The target, an HTH hxlR-type domain-containing protein from bacteria, had the sequence: MSPSHIDLSRLPKPSESDCRTTREILDLVGDKWTLYVVGTLSGGSRRFNELKREIEGISQRMLTLTLRGLERDGLVTRTVFPSIPPRVDYALTELGRTLLEPVTALIAWADDNKPAIAQARRRFDEEPDPALVPFQGVIHQRR

The starting design, a 65-residue minibinder, had the sequence: SEISEKLDKQYARQLKLLGPYLSEEEKAEFKELFEKYKSSPDPEEAMFKVVALFMKFAIKVLRNQ

Structure prediction before any mutation:
Amino acid sequence: MSPSHIDLSRLPKPSESDCRTTREILDLVGDKWTLYVVGTLSGGSRRFNELKREIEGISQRMLTLTLRGLERDGLVTRTVFPSIPPRVDYALTELGRTLLEPVTALIAWADDNKPAIAQARRRFDEEPDPALVPFQGVIHQRR
Amino acid sequence: SEISEKLDKQYARQLKLLGPYLSEEEKAEFKELFEKYKSSPDPEEAMFKVVALFMKFAIKVLRNQ
């Protein structure tokens, strides 16, 4: 070990940690299966098969991966009740519930600005064809 | 359709869980917006809007605690 070396393993790496955490949050917002699971659980706990039936189009593999990721990130908790057969419930954690406000704020922003976004897209899509020169001088009588 | 029936099930479940904490005016708004978003011609758009609606009303309940 070099005598001049500061033990960097102890120092936080805020720029890398901040970027990765922020990226993971943005990825969460962009992932429809995660949003659907979080949104469905926002009203209360569900069993796996309830989520599978309620979320249109989700495969069992995708639901498993989504729940594992949410559990790993501390946003969902998995509780096993010792019934016969055993019951497993998924629910938002307290941390997971705090995600609802920023996600809905972003959705509200999109909804509030739909007219402006639609207008901007129409302007972009209706911009003149590239450099085609219309023969406008000959067709005066159309007006 | 199959998506419409799934959305109706989700709505009924969300209303059962959230409804006791919503005013009558809020429940009426919840139903009105749900029916509007369920009617979206694109099934994926319908699902997305309905899920977003569920989150919005869950936040209302949490703020009323």

The site was largely helical. Binder helix 3 lay across a mostly nonpolar target surface including Tyr36, Gly39, Leu100, Val103 and Ile107, while helix 1 faced target Gly43 and the charged Arg46, Glu50, Glu54 and Glu56. Each trial mutated the best design so far, termed the parent. All structures and binding outcomes described here were computed, not measured.

## Trial 1: Arg13→Trp/Ala58→Trp

Binder Arg13 formed salt bridges with target Glu50 and Glu54 and lay against Arg46; binder Ala58 touched target Ser42. Placed in the parent, the tryptophans seemed unfavorable to predicted binding. No reliable pose emerged, so lost charge pairing and excess bulk were only possible explanations.

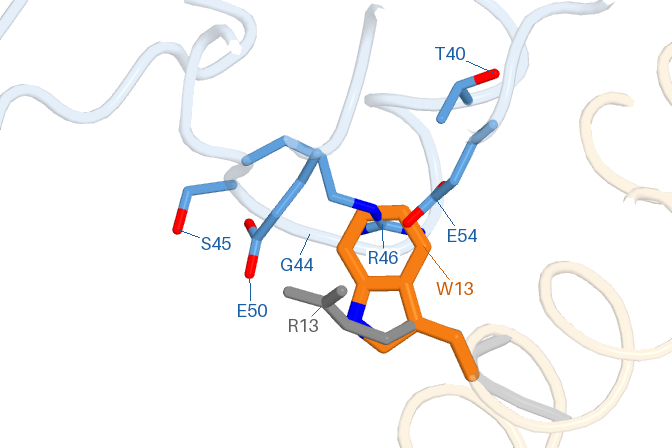
Arg13→Trp overlaid on the parent's pose, with the old side chain gray, the new one orange and target residues, including Arg46, Glu50 and Glu54, blue. Here and below, any dashes link polar atoms that lie close in one sampled model; the description keeps to bonds found in a majority of the models.

## Trial 2: Leu18→Ile/Phe54→Val

Binder Leu18 rested on target Gly43, and binder Phe54 grazed target Gly39 and Ser42. This form was predicted to perform worse than the parent. It could not be placed with confidence. Both new residues are β-branched, which may have destabilized the binder's helices.

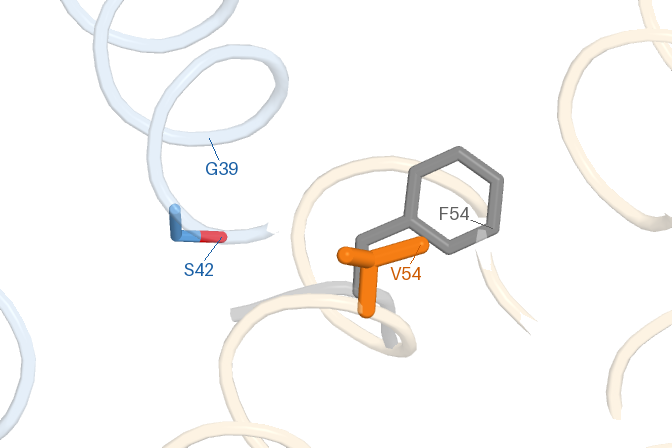
Phe54→Val beside target Gly39 and Ser42.

## Trial 3: Ile3→Val/Gln14→Arg

Binder Ile3 contacted target Glu56, and binder Gln14 hydrogen-bonded to the backbone of target Thr40. When both mutations were made, predicted binding went down. The pose was uncertain, although arginine may have been too long to preserve the backbone bond.

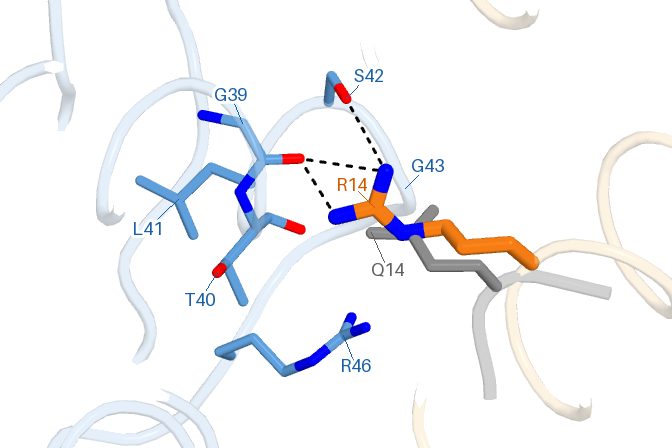
Gln14→Arg near target Thr40, Gly43 and Arg46.

## Trial 4: Leu17→Glu

Binder Leu17 lay against target Gly43. Its replacement with glutamate improved modelled binding and was carried forward. Glu17 contacted target Gly44 as well as Gly43. An acidic side chain plausibly suited this polar edge near target Arg46, though no salt bridge was seen.

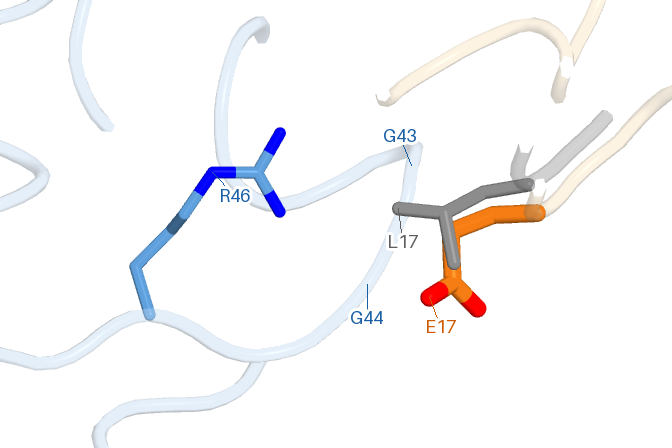
Leu17→Glu beside target Gly43, Gly44 and Arg46.

## Trial 5: Met55→Glu/Arg63→Ala

Binder Met55 nestled among target Gly39, Leu100 and Val103, and binder Arg63 paired with target Glu101. With these mutations, computed binding got far worse, and no dependable pose remained. Burying a carboxylate and removing a salt bridge could each have been costly.

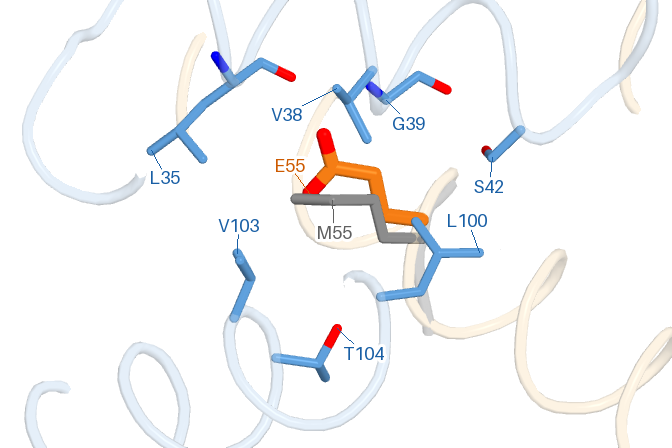
Met55→Glu overlaid on the parent's pose, among target Gly39, Leu100 and Val103.

## Trial 6: Arg13→Tyr/Arg63→Glu

Binder Arg13 paired with target Glu50 and Glu54, and binder Arg63 with target Glu101. Replacing both appeared highly unfavorable to predicted binding. The complex was not confidently modelled, but the mutations probably spoiled the charge match with these target glutamates.

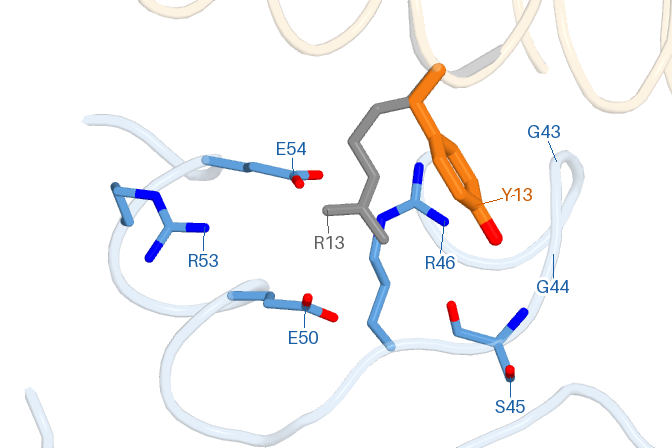
Arg13→Tyr overlaid on the parent's pose, near target Arg46, Glu50 and Glu54.

## Trial 7: Met55→Phe

Binder Met55, seated against target Gly39, Leu100 and Val103, was mutated alone. The phenylalanine form was predicted to perform far worse than the parent. The ring kept those contacts and reached target Leu35 and Val38, while binder Ala58 left target Ser42. In this parent, the rigid ring may have disturbed the seating of helix 3 despite touching more of the target.

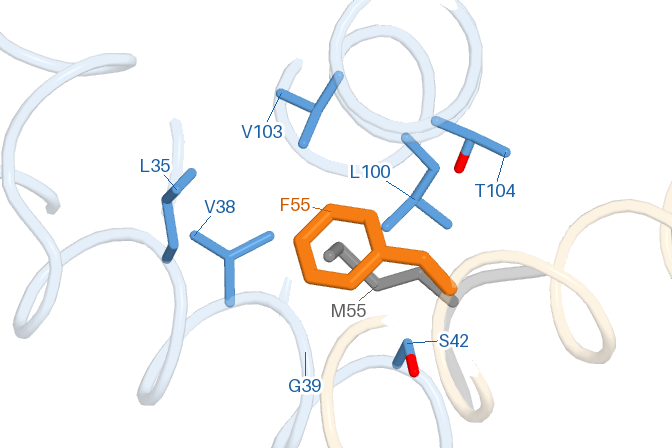
Met55→Phe among target Leu35, Val38, Gly39, Leu100 and Val103.

## Trial 8: Met47→Gln/Val51→Ile

Binder Met47 touched target Tyr36 and Ile55, and binder Val51 touched the same tyrosine. Once both were mutated, predicted binding went up, and the variant became the parent. Both new residues still met target Tyr36, and Gln47 exchanged target Ile55 for Glu56, hydrogen-bonding to its backbone. That bond, fuller packing by isoleucine, or both may have supplied the gain.

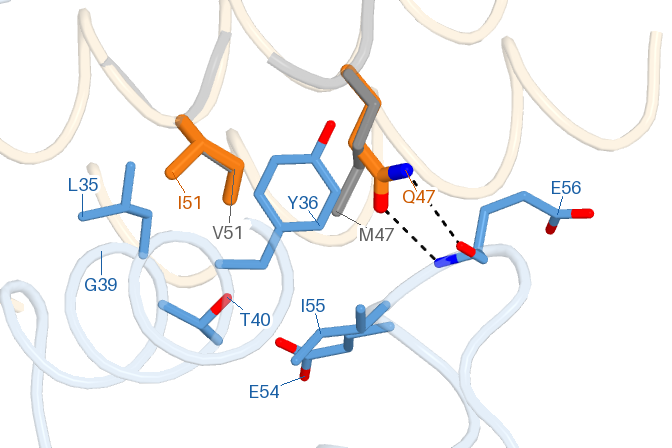
Met47→Gln/Val51→Ile near target Tyr36, Gly39, Ile55 and Glu56.

## Trial 9: Phe48→Ile/Lys56→Ala

Binder Phe48 spanned target Tyr36 and Ile107, whereas binder Lys56 only brushed target Thr104. The mutations greatly worsened modelled binding. Ala56 remained marginal and Ile48 lost target Ile107, suggesting that the ring's reach mattered. Binder Glu45 gained a salt bridge to target Lys114 but also approached the like-charged target Asp111.

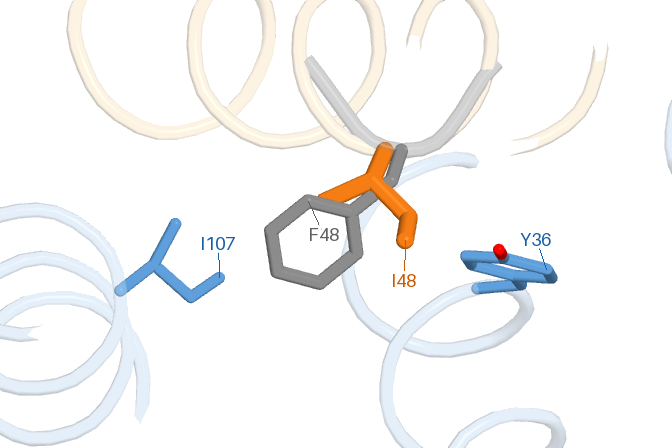
Phe48→Ile beside target Tyr36 and Ile107.

## Trial 10: Glu44→Asp/Ala58→Met

Binder Glu44 formed a salt bridge with target Lys32, and binder Ala58 abutted target Ser42. For this pair of mutations, predicted binding got much worse. Asp44, apparently too short for the bridge, merely grazed target Tyr36. Met58 added contact with target Leu100, but binder Gln14 lost a backbone hydrogen bond to target Gly43, so the added bulk may also have shifted the binder.

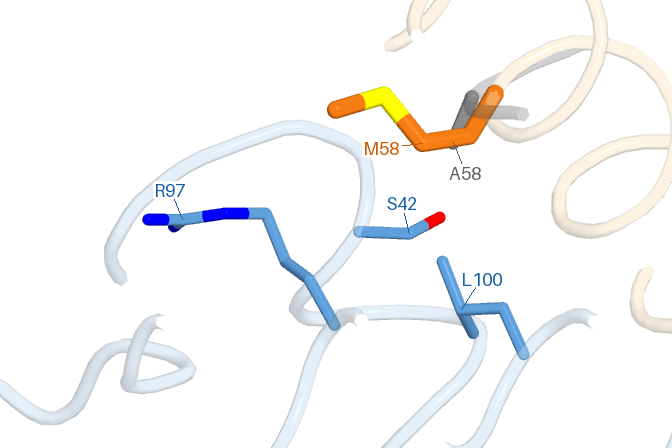
Ala58→Met near target Ser42, Arg97 and Leu100.

## Trial 11: Gln14→Glu/Glu44→Asp

Binder Gln14 hydrogen-bonded to the backbone of target Thr40 and Gly43, and binder Glu44 paired with target Lys32. Together, the mutations seemed strongly unfavorable to computed binding. Glu14 formed a salt bridge with target Arg46 but lost the backbone bonds, probably because it lacks the amide donor. Asp44 again missed target Lys32, implicating that loss without isolating it.

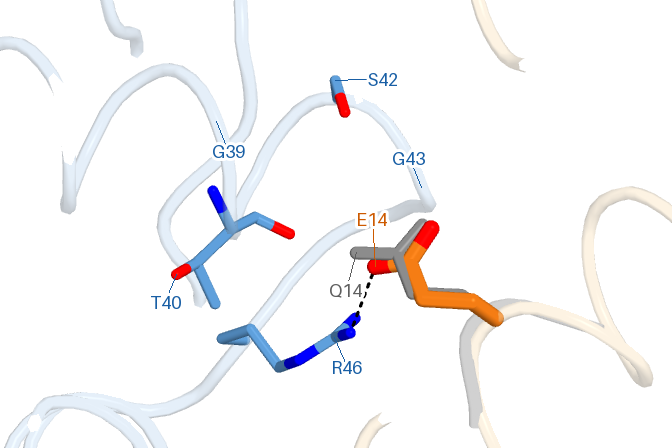
Gln14→Glu near target Thr40, Gly43 and Arg46.

## Trial 12: Gln10→His/Phe54→Thr

Binder Gln10 touched target Glu54 and hydrogen-bonded to its backbone; binder Phe54 skimmed target Gly39 and Ser42. The variant was predicted to perform on a par with the parent and was not kept. His10 contacted target Thr40 and hydrogen-bonded to target Glu54, while Thr54 stayed peripheral. Changes elsewhere may have balanced out: for example, binder Arg13 lost its bridge to target Glu54 as binder Glu45 gained one to target Lys114.

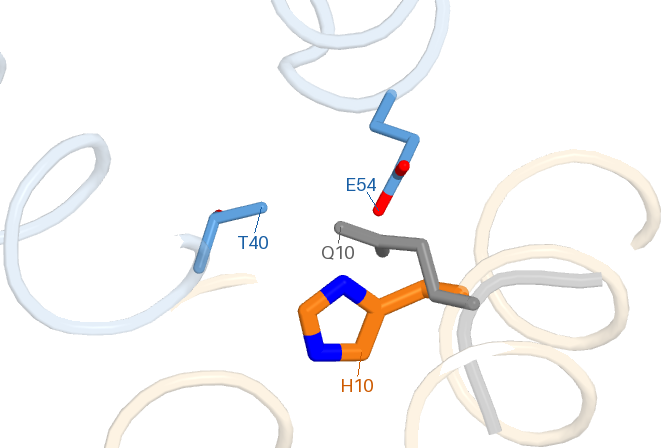
Gln10→His beside target Thr40 and Glu54.

## Trial 13: Lys6→Arg/Phe48→Lys

Binder Lys6 formed a salt bridge with target Glu56, and binder Phe48 lay against target Tyr36 and Ile107. With both mutations made, predicted binding went down. Arg6 kept the bridge and added contact with target Arg53 and Glu54. Lys48, like Ile48 earlier, lost target Ile107, making removal of the ring the likelier cause.

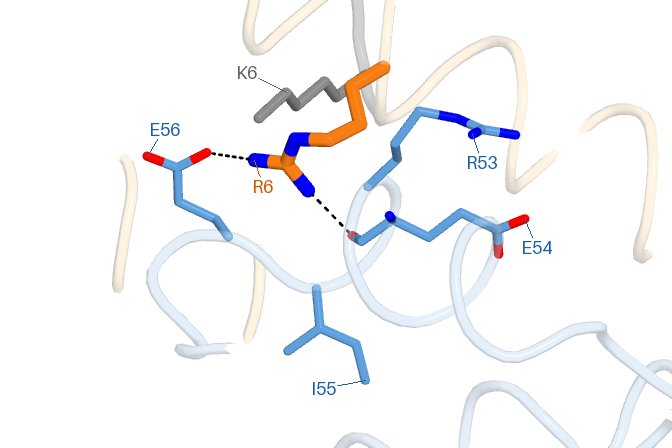
Lys6→Arg near target Arg53, Glu54 and Glu56.

## Trial 14: Gln10→Met/Ile59→Val

Binder Gln10 bonded to the backbone of target Glu54, and binder Ile59 touched target Leu100, Glu101 and Thr104. The mutations improved computed binding, and both were retained. Met10 gave up the hydrogen bond and lay against target Thr40 and Glu54. Val59 released target Thr104, which binder Lys56 now contacted, and binder Lys6 gained a hydrogen bond to the backbone of target Arg53. Both helices may have settled into a better fit, though neither mutation was tested alone.

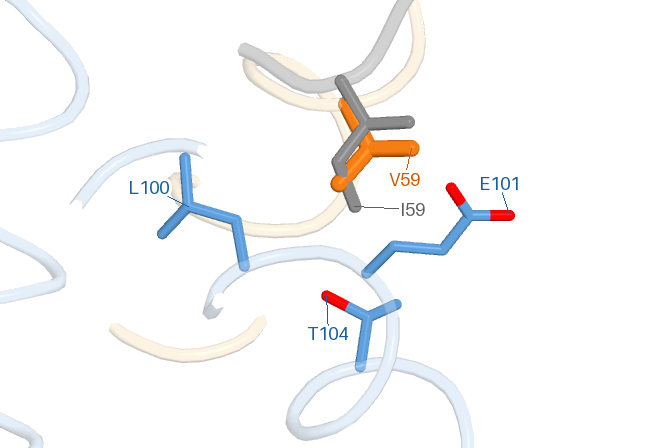
Ile59→Val beside target Leu100, Glu101 and Thr104.

## Trial 15: Met55→Phe/Lys56→Glu

Binder Met55 contacted target Gly39, Leu100 and Val103, and binder Lys56 rested on target Thr104. With these mutations, predicted binding stayed about where it was, and the parent was kept. Phe55 again reached target Leu35 and Val38, but Glu56 scarcely met target Thr104, and binder Phe48, Ile51 and Leu62 lost target Ile107, Gly39 and Arg97, respectively. The contrast with trial 7 could reflect Glu56 or the intervening mutations; the contacts did not explain it.

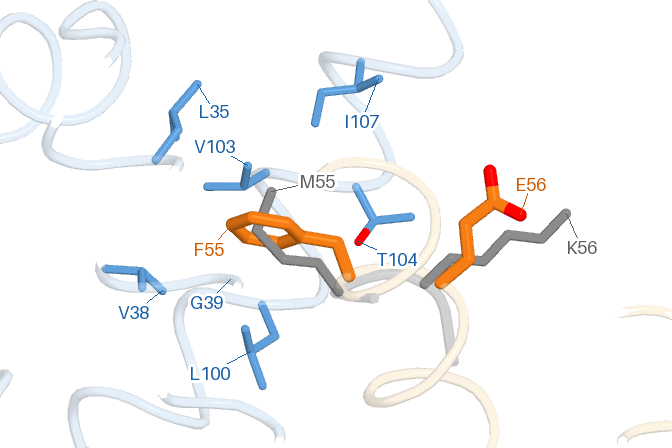
Met55→Phe/Lys56→Glu near target Leu35, Val38, Leu100 and Thr104.

## Trial 16: Ala58→Asp

Binder Ala58 sat against target Ser42. Aspartate here appeared unfavorable to predicted binding. It added contact with target Leu100 and a salt bridge to target Arg97, but binder Gln14 traded its target Thr40 backbone bond for a bond to Ser42, and binder Lys56 lost its packing against target Thr104. These shifts and partial burial of a charge may have outweighed the new bridge.

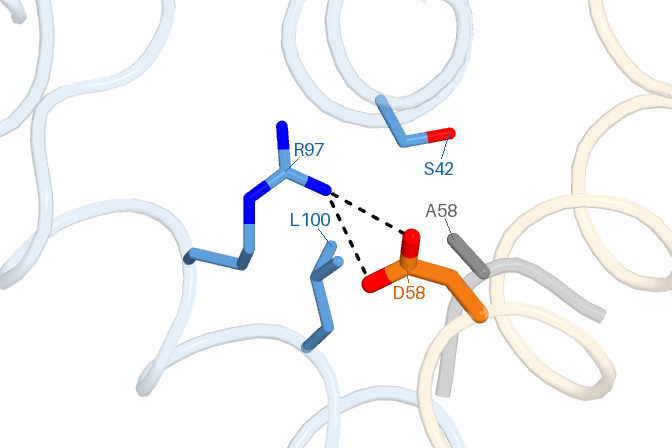
Ala58→Asp among target Ser42, Arg97 and Leu100.

## Trial 17: Lys6→Leu/Leu62→Gln

Binder Lys6 paired with target Glu56 and bonded to the backbone of target Arg53; binder Leu62 leaned on target Arg97. This form was predicted to perform about as well as the parent and was not adopted. Leu6 touched only target Glu54, while Gln62 hydrogen-bonded to the side chain and backbone of target Arg97, perhaps offsetting the lysine's removal. Binder Met10 and Gln14 both lost their interactions with target Thr40, the latter bonding to target Ser42 instead.

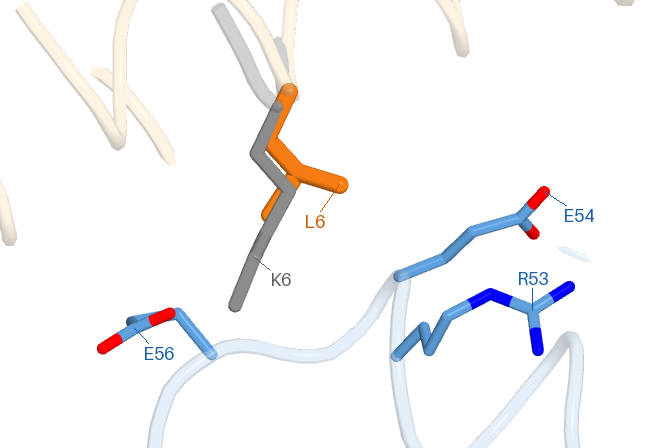
Lys6→Leu near target Arg53, Glu54 and Glu56.

## Final design and target preferences

The best design, from trial 14, carried Gln10→Met/Leu17→Glu/Met47→Gln/Val51→Ile/Ile59→Val. Its interface was confidently modelled, and its predicted binding was far better than that of the starting design.

Its sequence was: SEISEKLDKMYARQLKELGPYLSEEEKAEFKELFEKYKSSPDPEEAQFKVIALFMKFAVKVLRNQ

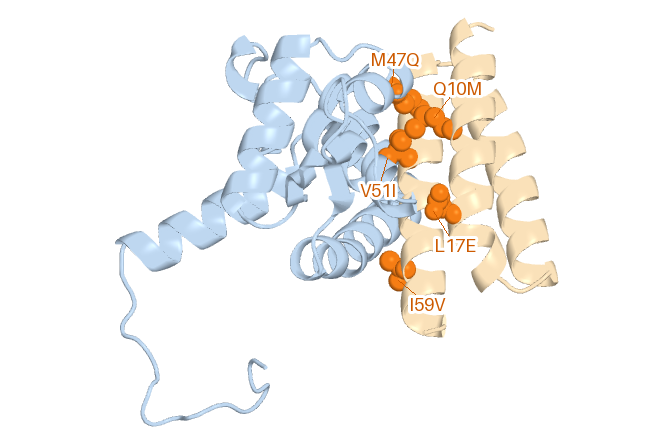
The final complex, with the target pale blue, the binder pale orange and side chains differing from the start as orange spheres.

The predictions favored a closely fitted nonpolar face on binder helix 3: aromatic Phe48 across target Tyr36 and Ile107, Ile51 on target Tyr36, flexible Met55 against target Gly39, Leu100 and Val103, and compact Ala58 and Val59. Polar residues flanked this face, with binder Glu44 reaching target Lys32, binder Gln47 the backbone of target Glu56, and binder Arg63 target Glu101.

On binder helix 1, they favored cationic Arg13 toward target Glu50 and Glu54, the Gln14 amide toward the target backbone, Met10 against target Thr40 and Glu54, and acidic Glu17, the only gain traced to a single mutation. Binder positions 6, 10, 54 and 62 tolerated different chemistry in some combinations.

The predictions disfavored variants that removed binder Arg13, Phe48 or Arg63, shortened Glu44, charged positions 14, 55 or 58, or enlarged Ala58, although most of this evidence came from paired mutations. Phenylalanine at binder position 55 was at best neutral, and new contacts often brought no predicted benefit when existing ones were lost.